Designing an antibody against an FkbM family methyltransferase

The target is an FkbM family methyltransferase from Pseudomonadota, possibly a single domain of it: MWLTEALAATLRPGMVFADVGANLGYFTLLAADLVGSQGRVHAFEPNPPIAGRLRRSVQVNGFAERVSLHECGLSDV

The starting antibody Fv, numbered sequentially along each chain, is: VH: DVQLKQSGSSLVQPSQSLSVTCTVSGFSPTFGSDHWVRQSPGKGLEWLGVINGPGGPDYNAAFISRLSITKDNSKSQVFFKMNSLQARDTAIYYCARYDYDPESGTLHVYWGQGTSVTVSS VL: DIQVTQTPSSLSASLGGKVTITCKTSQDIDTSVAWYQHKPGKGPRLLIHYSKTLAPGIPSRFSGSGSGRDYSFSISNLEPEDIATYYCLQHYSRNTFGGGTKLEIK

This is the structural model for those sequences.
């Protein structure tokens, strides 16, 4: 709960956010909503089956244009 | 158990607006997304847009200048409005609830009954 | 914009037979394709998404395959209830339907 409130208090339209270890996308989707259509979310999830499910969540919620999914950890880049 | 009921069919004069309300029942989580699709005579299916659980919309680029999708989660209603209708907009308009479970990877899609819209010549 | 080209536009086949429909996209869509069945007077029915994942309650005689820009959908053991128009849809970036394939059974 407190992390959700912290993101809502911090993220504004147009910002760029990185979700490291995005898993199934709870924070990815929350951040995508908060940064709006002019913002961007970079989601990092190295586990291929989980990244696939995250990608589908992003697509179904209409966030495909603002979310960049990376199937790696941050240290892999 | 999930049911989508759309407002009734319309006869619309050219340049007027179309409004369709989609009421969703039987679905306990409100975080599903609602998509809009139309079927034109002879032209098949066309995706128009989506509104997600929190109320954020995205649109087909061809329609963005005249389409507005909004929602009221307290009433489980989605509102579709399209302006400046012309004869080519004659179609059956559908709302659809997409219920995706990322833990299982399962997708259910539930359709409204359709709203037949005729734009008079 | 992702362009979607579906072929053929129509098919005629015999009961018990097999048909295959193809869908090509203007860019790699990472298996983000769905297949829908549409009958007059009803909303479209999801058969497959993510190229090959069957929707709940869809029999295994419906199948999908493909990757990159090239995707296929097949119906085996055709039944009279399969008379419909079939659509692919790319769901990688927004959503784009293919032009449809009308299936008739002779």
């Amino acid at each position: 709960m407190w992390l959700t409130e912290a993101l809502a208090a911090t993220l504004r339209p147009g910002m760029v956010f990185a979700d490291v270890g995005a898993n199934l996308g709870y924070f990815t989707l929350l951040a995508a909503d908060l940064v709006g259509s002019q913002g961007r979310v970079h989601a990092f999830e190295p586990n291929p089956p989980i990244a696939g499910r995250l990608r589908r969540s992003v697509q179904v919620n209409g966030f495909a244009e603002r979310v960049s999914l990376h199937e790696c950890g941050l240290s892999d880049v | 158990d999930v049911q989508l009921k759309q407002s009734g069919s319309s006869l619309v004069q050219p340049s007027q607006s179309l409004s369709v309300t989609c009421t969703v029942s039987g679905f306990s989580p409100t975080f599903g997304s609602d998509h809009w699709v139309r079927q034109s005579p002879g032209k098949g299916l066309e995706w128009l847009g989506v509104i997600n659980g929190p109320g954020g919309p995205d649109y087909n680029a061809a329609f963005i200048s005249r389409l507005s999708i909004t929602k009221d989660n307290s009433k489980s209603q989605v509102f579709f409005k399209m302006n400046s209708l012309q004869a080519r907009d004659t179609a059956i308009y559908y709302c659809a609830r997409y219920d995706y479970d990322p833990e299982s990877g399962t997708l259910h899609v539930y359709w409204g009954q359709g709203t037949s819209v005729t734009v008079s010549s | 914009d992702i362009q979607v080209t579906q072929t053929p536009s129509s098919l005629s086949a015999s009961l018990g037979g097999k048909v295959t429909i193809t869908c090509k996209t203007s860019q790699d869509i990472d298996t983000s394709v769905a297949w829908y069945q549409h009958k007059p007077g009803k909303g479209p029915r999801l058969l497959i998404h993510y190229s090959k994942t069957l929707a709940p309650g869809i029999p295994s005689r419906f199948s999908g395959s493909g990757s990159g820009r090239d995707y296929s959908f097949s119906i085996s053991n055709l039944e009279p209830e399969d008379i419909a128009t079939y659509y692919c849809l790319q769901h990688y970036s927004r959503n784009t339907f293919g032009g449809g394939t009308k299936l008739e059974i002779k």

All structures and binding effects here are computed predictions, not experimental measurements.

Problem: How does heavy D58E+L107A compare with the starting design?

Solution: It underperforms in silico by a wide margin. Heavy D58 only grazes target G62, and heavy L107 only grazes target R56. The variant has no reliable pose, and such faint starting contacts do not explain the loss.

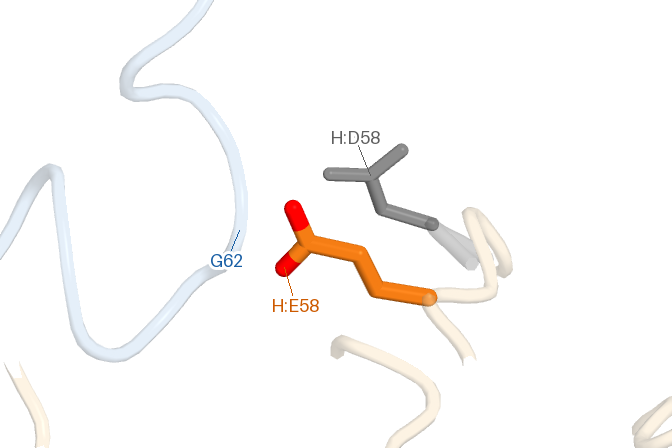
Heavy D58E is shown near target G62, with the old side chain gray, the new one orange and target residues blue. Only one of the repeated predictions is pictured each time, with dashes for its possible hydrogen bonds; the text follows the consensus of the predictions, so the two can differ.

Problem: What happens with heavy P54F+P102K and light Y50W+R94F?

Solution: Predicted affinity is far lower. Originally heavy P54 skims target D33, while heavy P102, light Y50 and light R94 rest against target L24, R56 and E65, respectively. No dependable pose remains. Bulkier rings or a charge beside a leucine may fit poorly, but their effects cannot be separated.

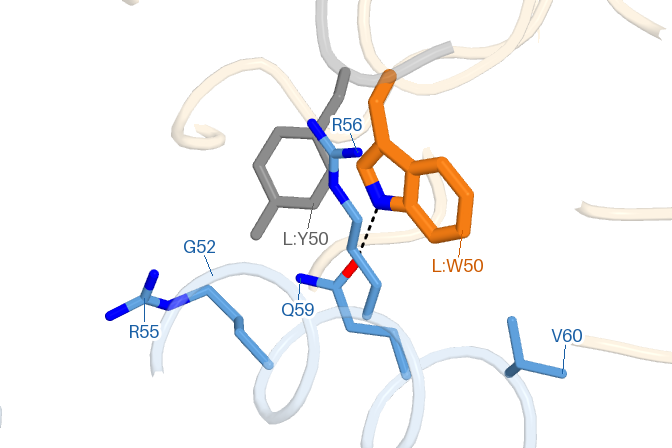
Light Y50W is shown with target R55, R56 and Q59.

Problem: What does heavy P102G+S104D with light D30S+Y50F do?

Solution: The modelled interaction gets much weaker, and the binding position becomes uncertain. Light D30S removes the charge that pairs with target R55, and heavy P102G removes the ring lying against target L24. Either could matter, as could the changes near target R53 and R56.

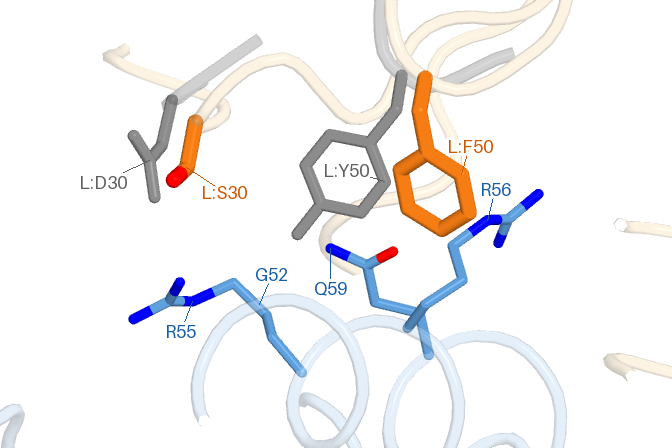
Light Y50F and D30S are overlaid on the earlier pose near target R55, R56 and Q59.

Problem: How does heavy G105A with light R94A fare?

Solution: It is predicted to bind far more weakly, with no convincing pose. Alanine cannot reproduce the long reach of light R94 to target E65. Heavy G105 hardly meets target R53, so the old contacts say little about that substitution.

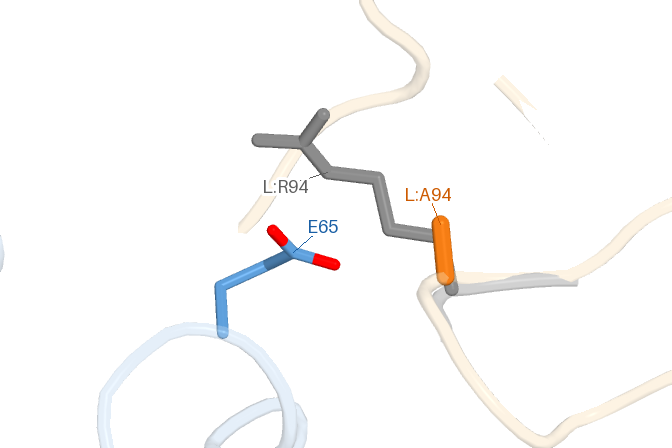
Light R94A is overlaid on the earlier pose beside target E65.

Problem: What follows from heavy S33K+S104G and light S32Y+S93Y?

Solution: Predicted affinity drops sharply, and the model cannot place the antibody reliably. Heavy S33 hydrogen-bonds to the target V60 backbone, light S32 to target Q59, and light S93 to target E65. Lysine and tyrosine may be unable to preserve these short-range polar contacts.

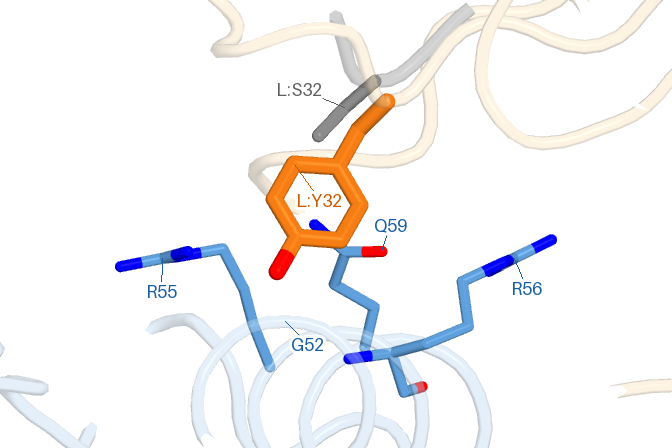
Light S32Y is overlaid on the earlier pose near target R55, R56 and Q59.

Problem: What is the effect of heavy S33K+Y98K+L107R with light Y92K?

Solution: This set is predicted to weaken binding severely, leaving the pose unresolved. The original residues lie along the target stretch from R56 to A64, most touching only lightly. Every replacement is positive, which plausibly suits neither hydrophobic target V60 nor the nearby arginines.

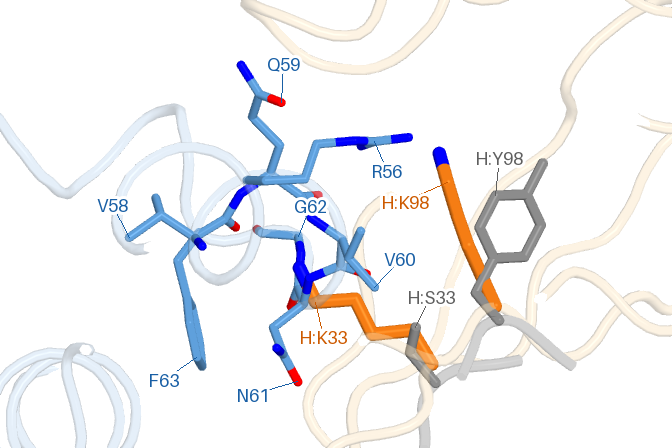
Heavy S33K and Y98K are overlaid on the earlier pose around target V60 and N61.

Problem: How does light H91N+S93G perform?

Solution: It underperforms in silico. Light H91 lies against target R56 and hydrogen-bonds to target Q59, whereas asparagine merely brushes Q59. Light G93 gives up the hydrogen bond to target E65. Elsewhere, heavy N52 gains contact with target F63 but loses its bond to target N61, and light H49 loses its bond to target R56. The thinner polar network may account for the decline.

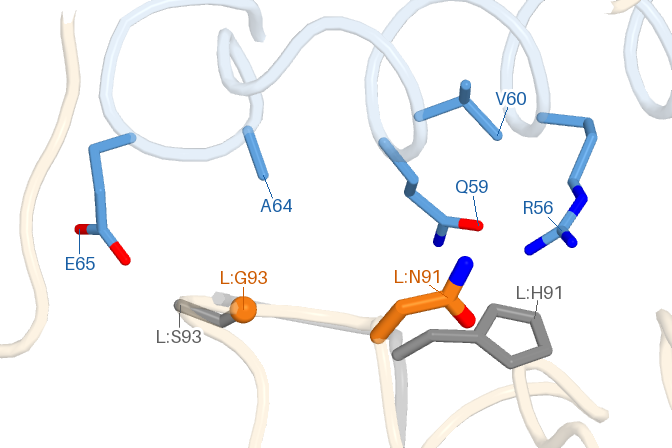
Light H91N and S93G are shown with target R56, Q59 and E65.

Problem: What does heavy Y100E+E103W change?

Solution: Predicted affinity is much lower, and no trustworthy pose emerges. Heavy Y100 spreads across target R53, R56, S57 and V60 and hydrogen-bonds to the R53 backbone. Glutamate probably cannot replace that broad ring, though tryptophan at heavy 103, beside target L24, may also interfere.

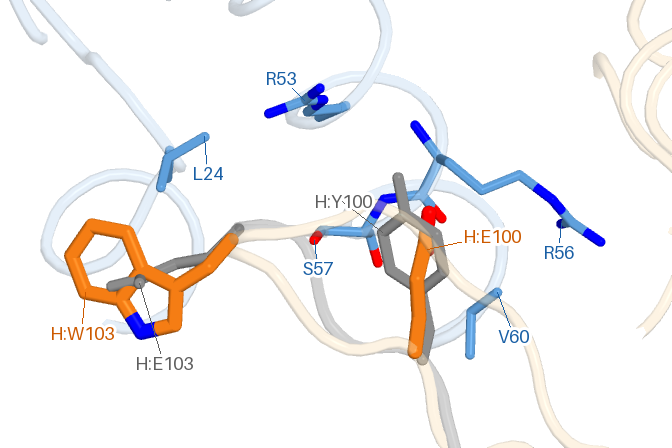
Heavy Y100E and E103W are overlaid on the earlier pose near target L24, R53 and V60.

Problem: What results from heavy F31Y+Y98K and light D30S+Y92S?

Solution: The variant is predicted to bind more weakly, in a different pose. Heavy Y31 now meets target Y26 and F27, heavy K98 forms a salt bridge with target D33, and light S92 hydrogen-bonds to target S37. The light D30 salt bridge to target R55 is gone. The new contacts apparently do not compensate for abandoning the original arrangement.

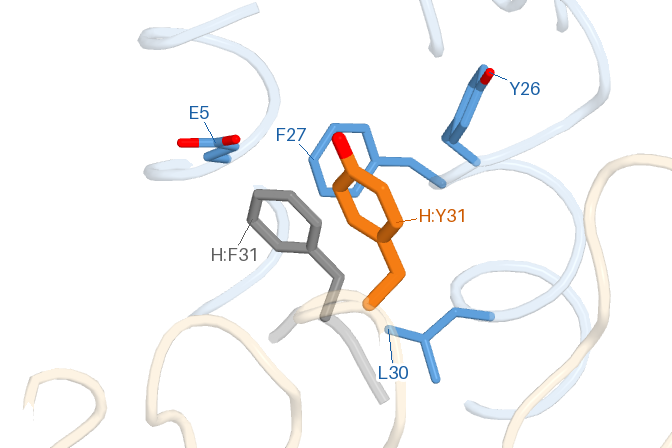
Heavy F31Y is shown near target Y26 and F27, with the old binder overlaid on the new pose.

Problem: How does heavy S33H+N52Y+G105E with light S93G compare?

Solution: It outperforms the starting design in silico and becomes the best design so far. The pose shifts. Heavy H33 hydrogen-bonds to target N61, where serine bonded to the V60 backbone. Heavy Y52 leaves target N61 to lie against D33 and F63, and heavy E105 reaches target R56, a favorable neighbor for an acid.

The heavy G53 and G55 backbones also gain hydrogen bonds to target D33. Together these contacts seem to outweigh lost bonds from heavy H35, heavy Y100 and light S93. No substitution earns sole credit, and light S93G, which also appeared in a weaker variant, may simply be tolerated.

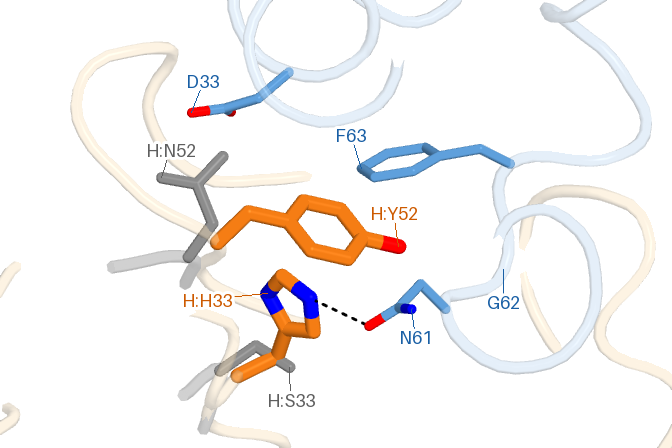
Heavy N52Y and S33H are shown near target D33, N61 and F63, with the old binder overlaid on the new pose.

Problem: Starting from this design, what does heavy D58I+Y100F+L107F with light S32Y do?

Solution: The modelled interaction gets far weaker, with no credible pose. In the best design so far, heavy D58 forms a salt bridge with target R66, which isoleucine cannot make. Heavy Y100 and L107 both contact target V60, and even conservative replacements might disturb that fit.

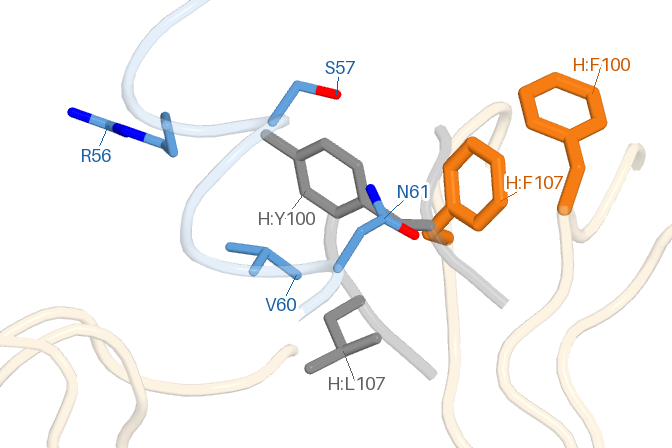
Heavy Y100F and L107F are overlaid on the earlier pose near target S57 and V60.

Problem: What about heavy G56Y+Y100Q+E105Y with light R94Y?

Solution: Predicted affinity falls steeply, and the pose is again uncertain. The variant removes the heavy Y100 ring from target S57 and V60 and the heavy E105 charge from beside target R56. Both are plausible costs, as is added bulk at heavy 56 near target D33.

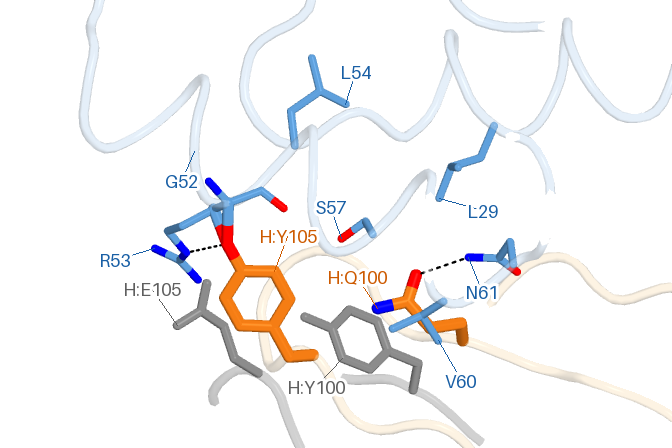
Heavy Y100Q and E105Y are shown with target R53, S57 and V60.

Problem: How does heavy Y52F+G53R with light D30H+Y92I fare?

Solution: It is predicted to weaken binding. Heavy F52 keeps its contacts with target D33 and F63 and adds G36 and R66, while heavy R53 gains a salt bridge to target D33. However, light H30 loses aspartate's salt bridge to target R55 and hydrogen bonds to Q59, and light I92 loses tyrosine's close contact with target A64 and E65. Heavy H33, G55 and D58 also lose polar contacts, so the losses probably dominate.

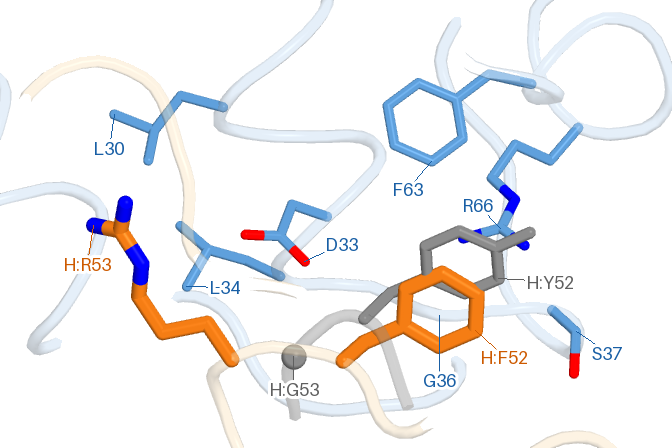
Heavy Y52F and G53R are shown near target D33, L34 and F63, with the old binder overlaid on the new pose.

Problem: What is the outcome of heavy G56Y+E103R?

Solution: It underperforms badly in silico. Heavy Y56 reaches target P13 and L34, and heavy R103 keeps the backbone hydrogen bond to target R53. Yet heavy G55, heavy D58 and light Y92 lose their polar links to target D33, R66 and E65, respectively. Tyrosine may displace its loop, and arginine may be repelled by target R53.

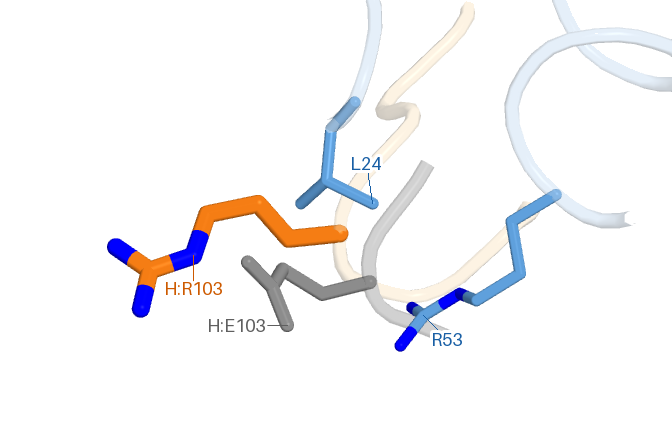
Heavy E103R is shown beside target L24 and R53.

Problem: What does heavy P54L+P102I do?

Solution: The variant is predicted to bind more tightly and becomes the best design so far. Heavy P54 already contacts target L30 and L34; leucine adds T4 and D33, including a backbone hydrogen bond to D33, although heavy G55 loses its own. Heavy I102 retains proline's backbone bond to target R53 and also nestles against L24, G25, Y26 and L29.

Branched aliphatic side chains likely cover these largely hydrophobic patches better than proline, though neither substitution is tested alone. Heavy Y100 also gains a hydrogen bond to target S57.

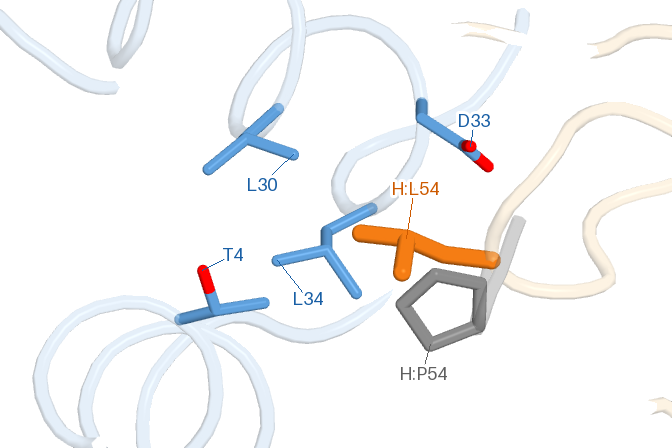
Heavy P54L is shown with target T4, L30, D33 and L34.

Problem: From here, how does heavy H33Y+L107E perform?

Solution: Predicted affinity is far lower. Heavy Y33 keeps histidine's contacts with target N61 and F63, heavy E107 still meets target V60, and new contacts appear elsewhere. The contacts therefore do not explain the drop. One possibility is the cost of burying a carboxylate against valine.

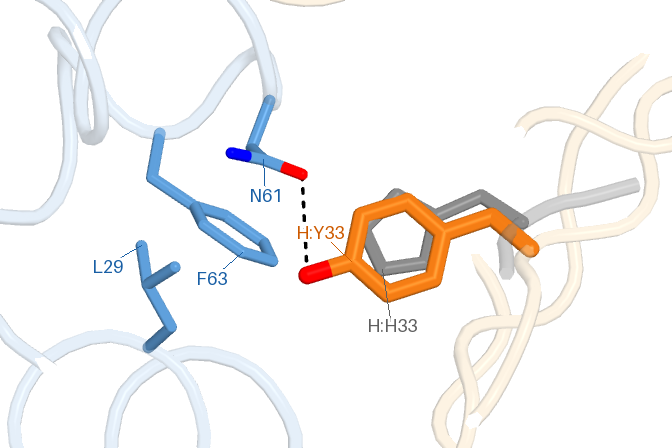
Heavy H33Y is shown with target L29, N61 and F63.

Problem: What is the effect of heavy G56S with light H91F?

Solution: Predicted affinity is essentially unchanged, and the substitutions are not carried forward. Heavy S56 hydrogen-bonds to target D33, which glycine only skims. Light F91 trades histidine's bond to the target Q59 backbone for packing against Q59 and V60. Light Y50 gains a bond to target Q59 while light Y92 loses one to E65, so gains and losses may cancel.

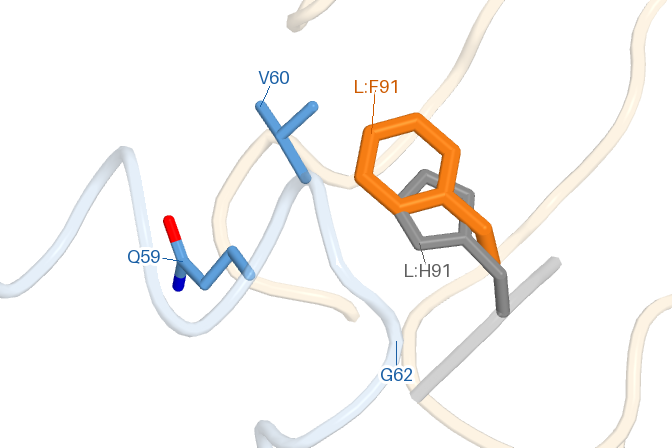
Light H91F is shown with target Q59, V60 and G62.

The best design overall carries heavy S33H+N52Y+P54L+P102I+G105E and light S93G. It has a confidently modelled interface and is predicted to bind far more tightly than the starting design.

Its sequence is: VH: DVQLKQSGSSLVQPSQSLSVTCTVSGFSPTFGHDHWVRQSPGKGLEWLGVIYGLGGPDYNAAFISRLSITKDNSKSQVFFKMNSLQARDTAIYYCARYDYDIESETLHVYWGQGTSVTVSS VL: DIQVTQTPSSLSASLGGKVTITCKTSQDIDTSVAWYQHKPGKGPRLLIHYSKTLAPGIPSRFSGSGSGRDYSFSISNLEPEDIATYYCLQHYGRNTFGGGTKLEIK

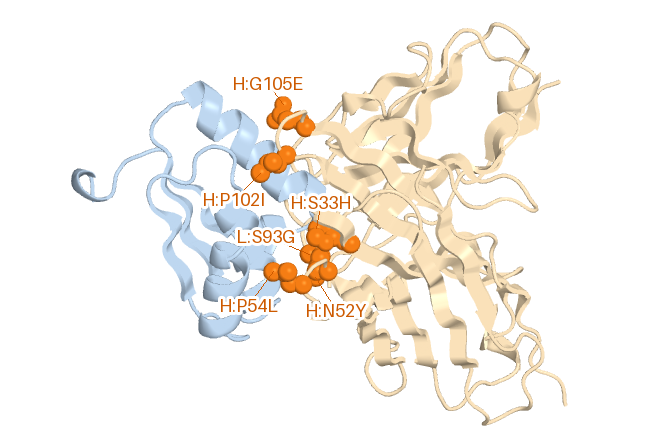
The final complex shows the target in pale blue, the binder in pale orange and side chains that differ from the start as orange spheres.

The predictions favor hydrophobic coverage of the target surface from L24 to L34, supplied by heavy F31, leucine at heavy 54 and isoleucine at heavy 102. They favor tyrosine at heavy 52 against target D33 and F63, histidine at heavy 33 bonding to target N61, and heavy Y100 and L107 over target V60. Backbone hydrogen bonds from heavy 53 and 54 to target D33, and from heavy 102 and 103 to target R53, support this packing.

The target's arginines appear to suit acidic partners: heavy E105 pairs with R53 and R56, and light D30 with R55. Light Y50 and H91 engage target Q59, while light Y92 holds target A64 and E65.

The predictions argue against replacing heavy Y100, heavy L107, light D30 or light Y92, placing tyrosine at heavy 56, or adding positive charge near the target's arginines. Because every variant combines substitutions, these preferences remain inferences about individual positions.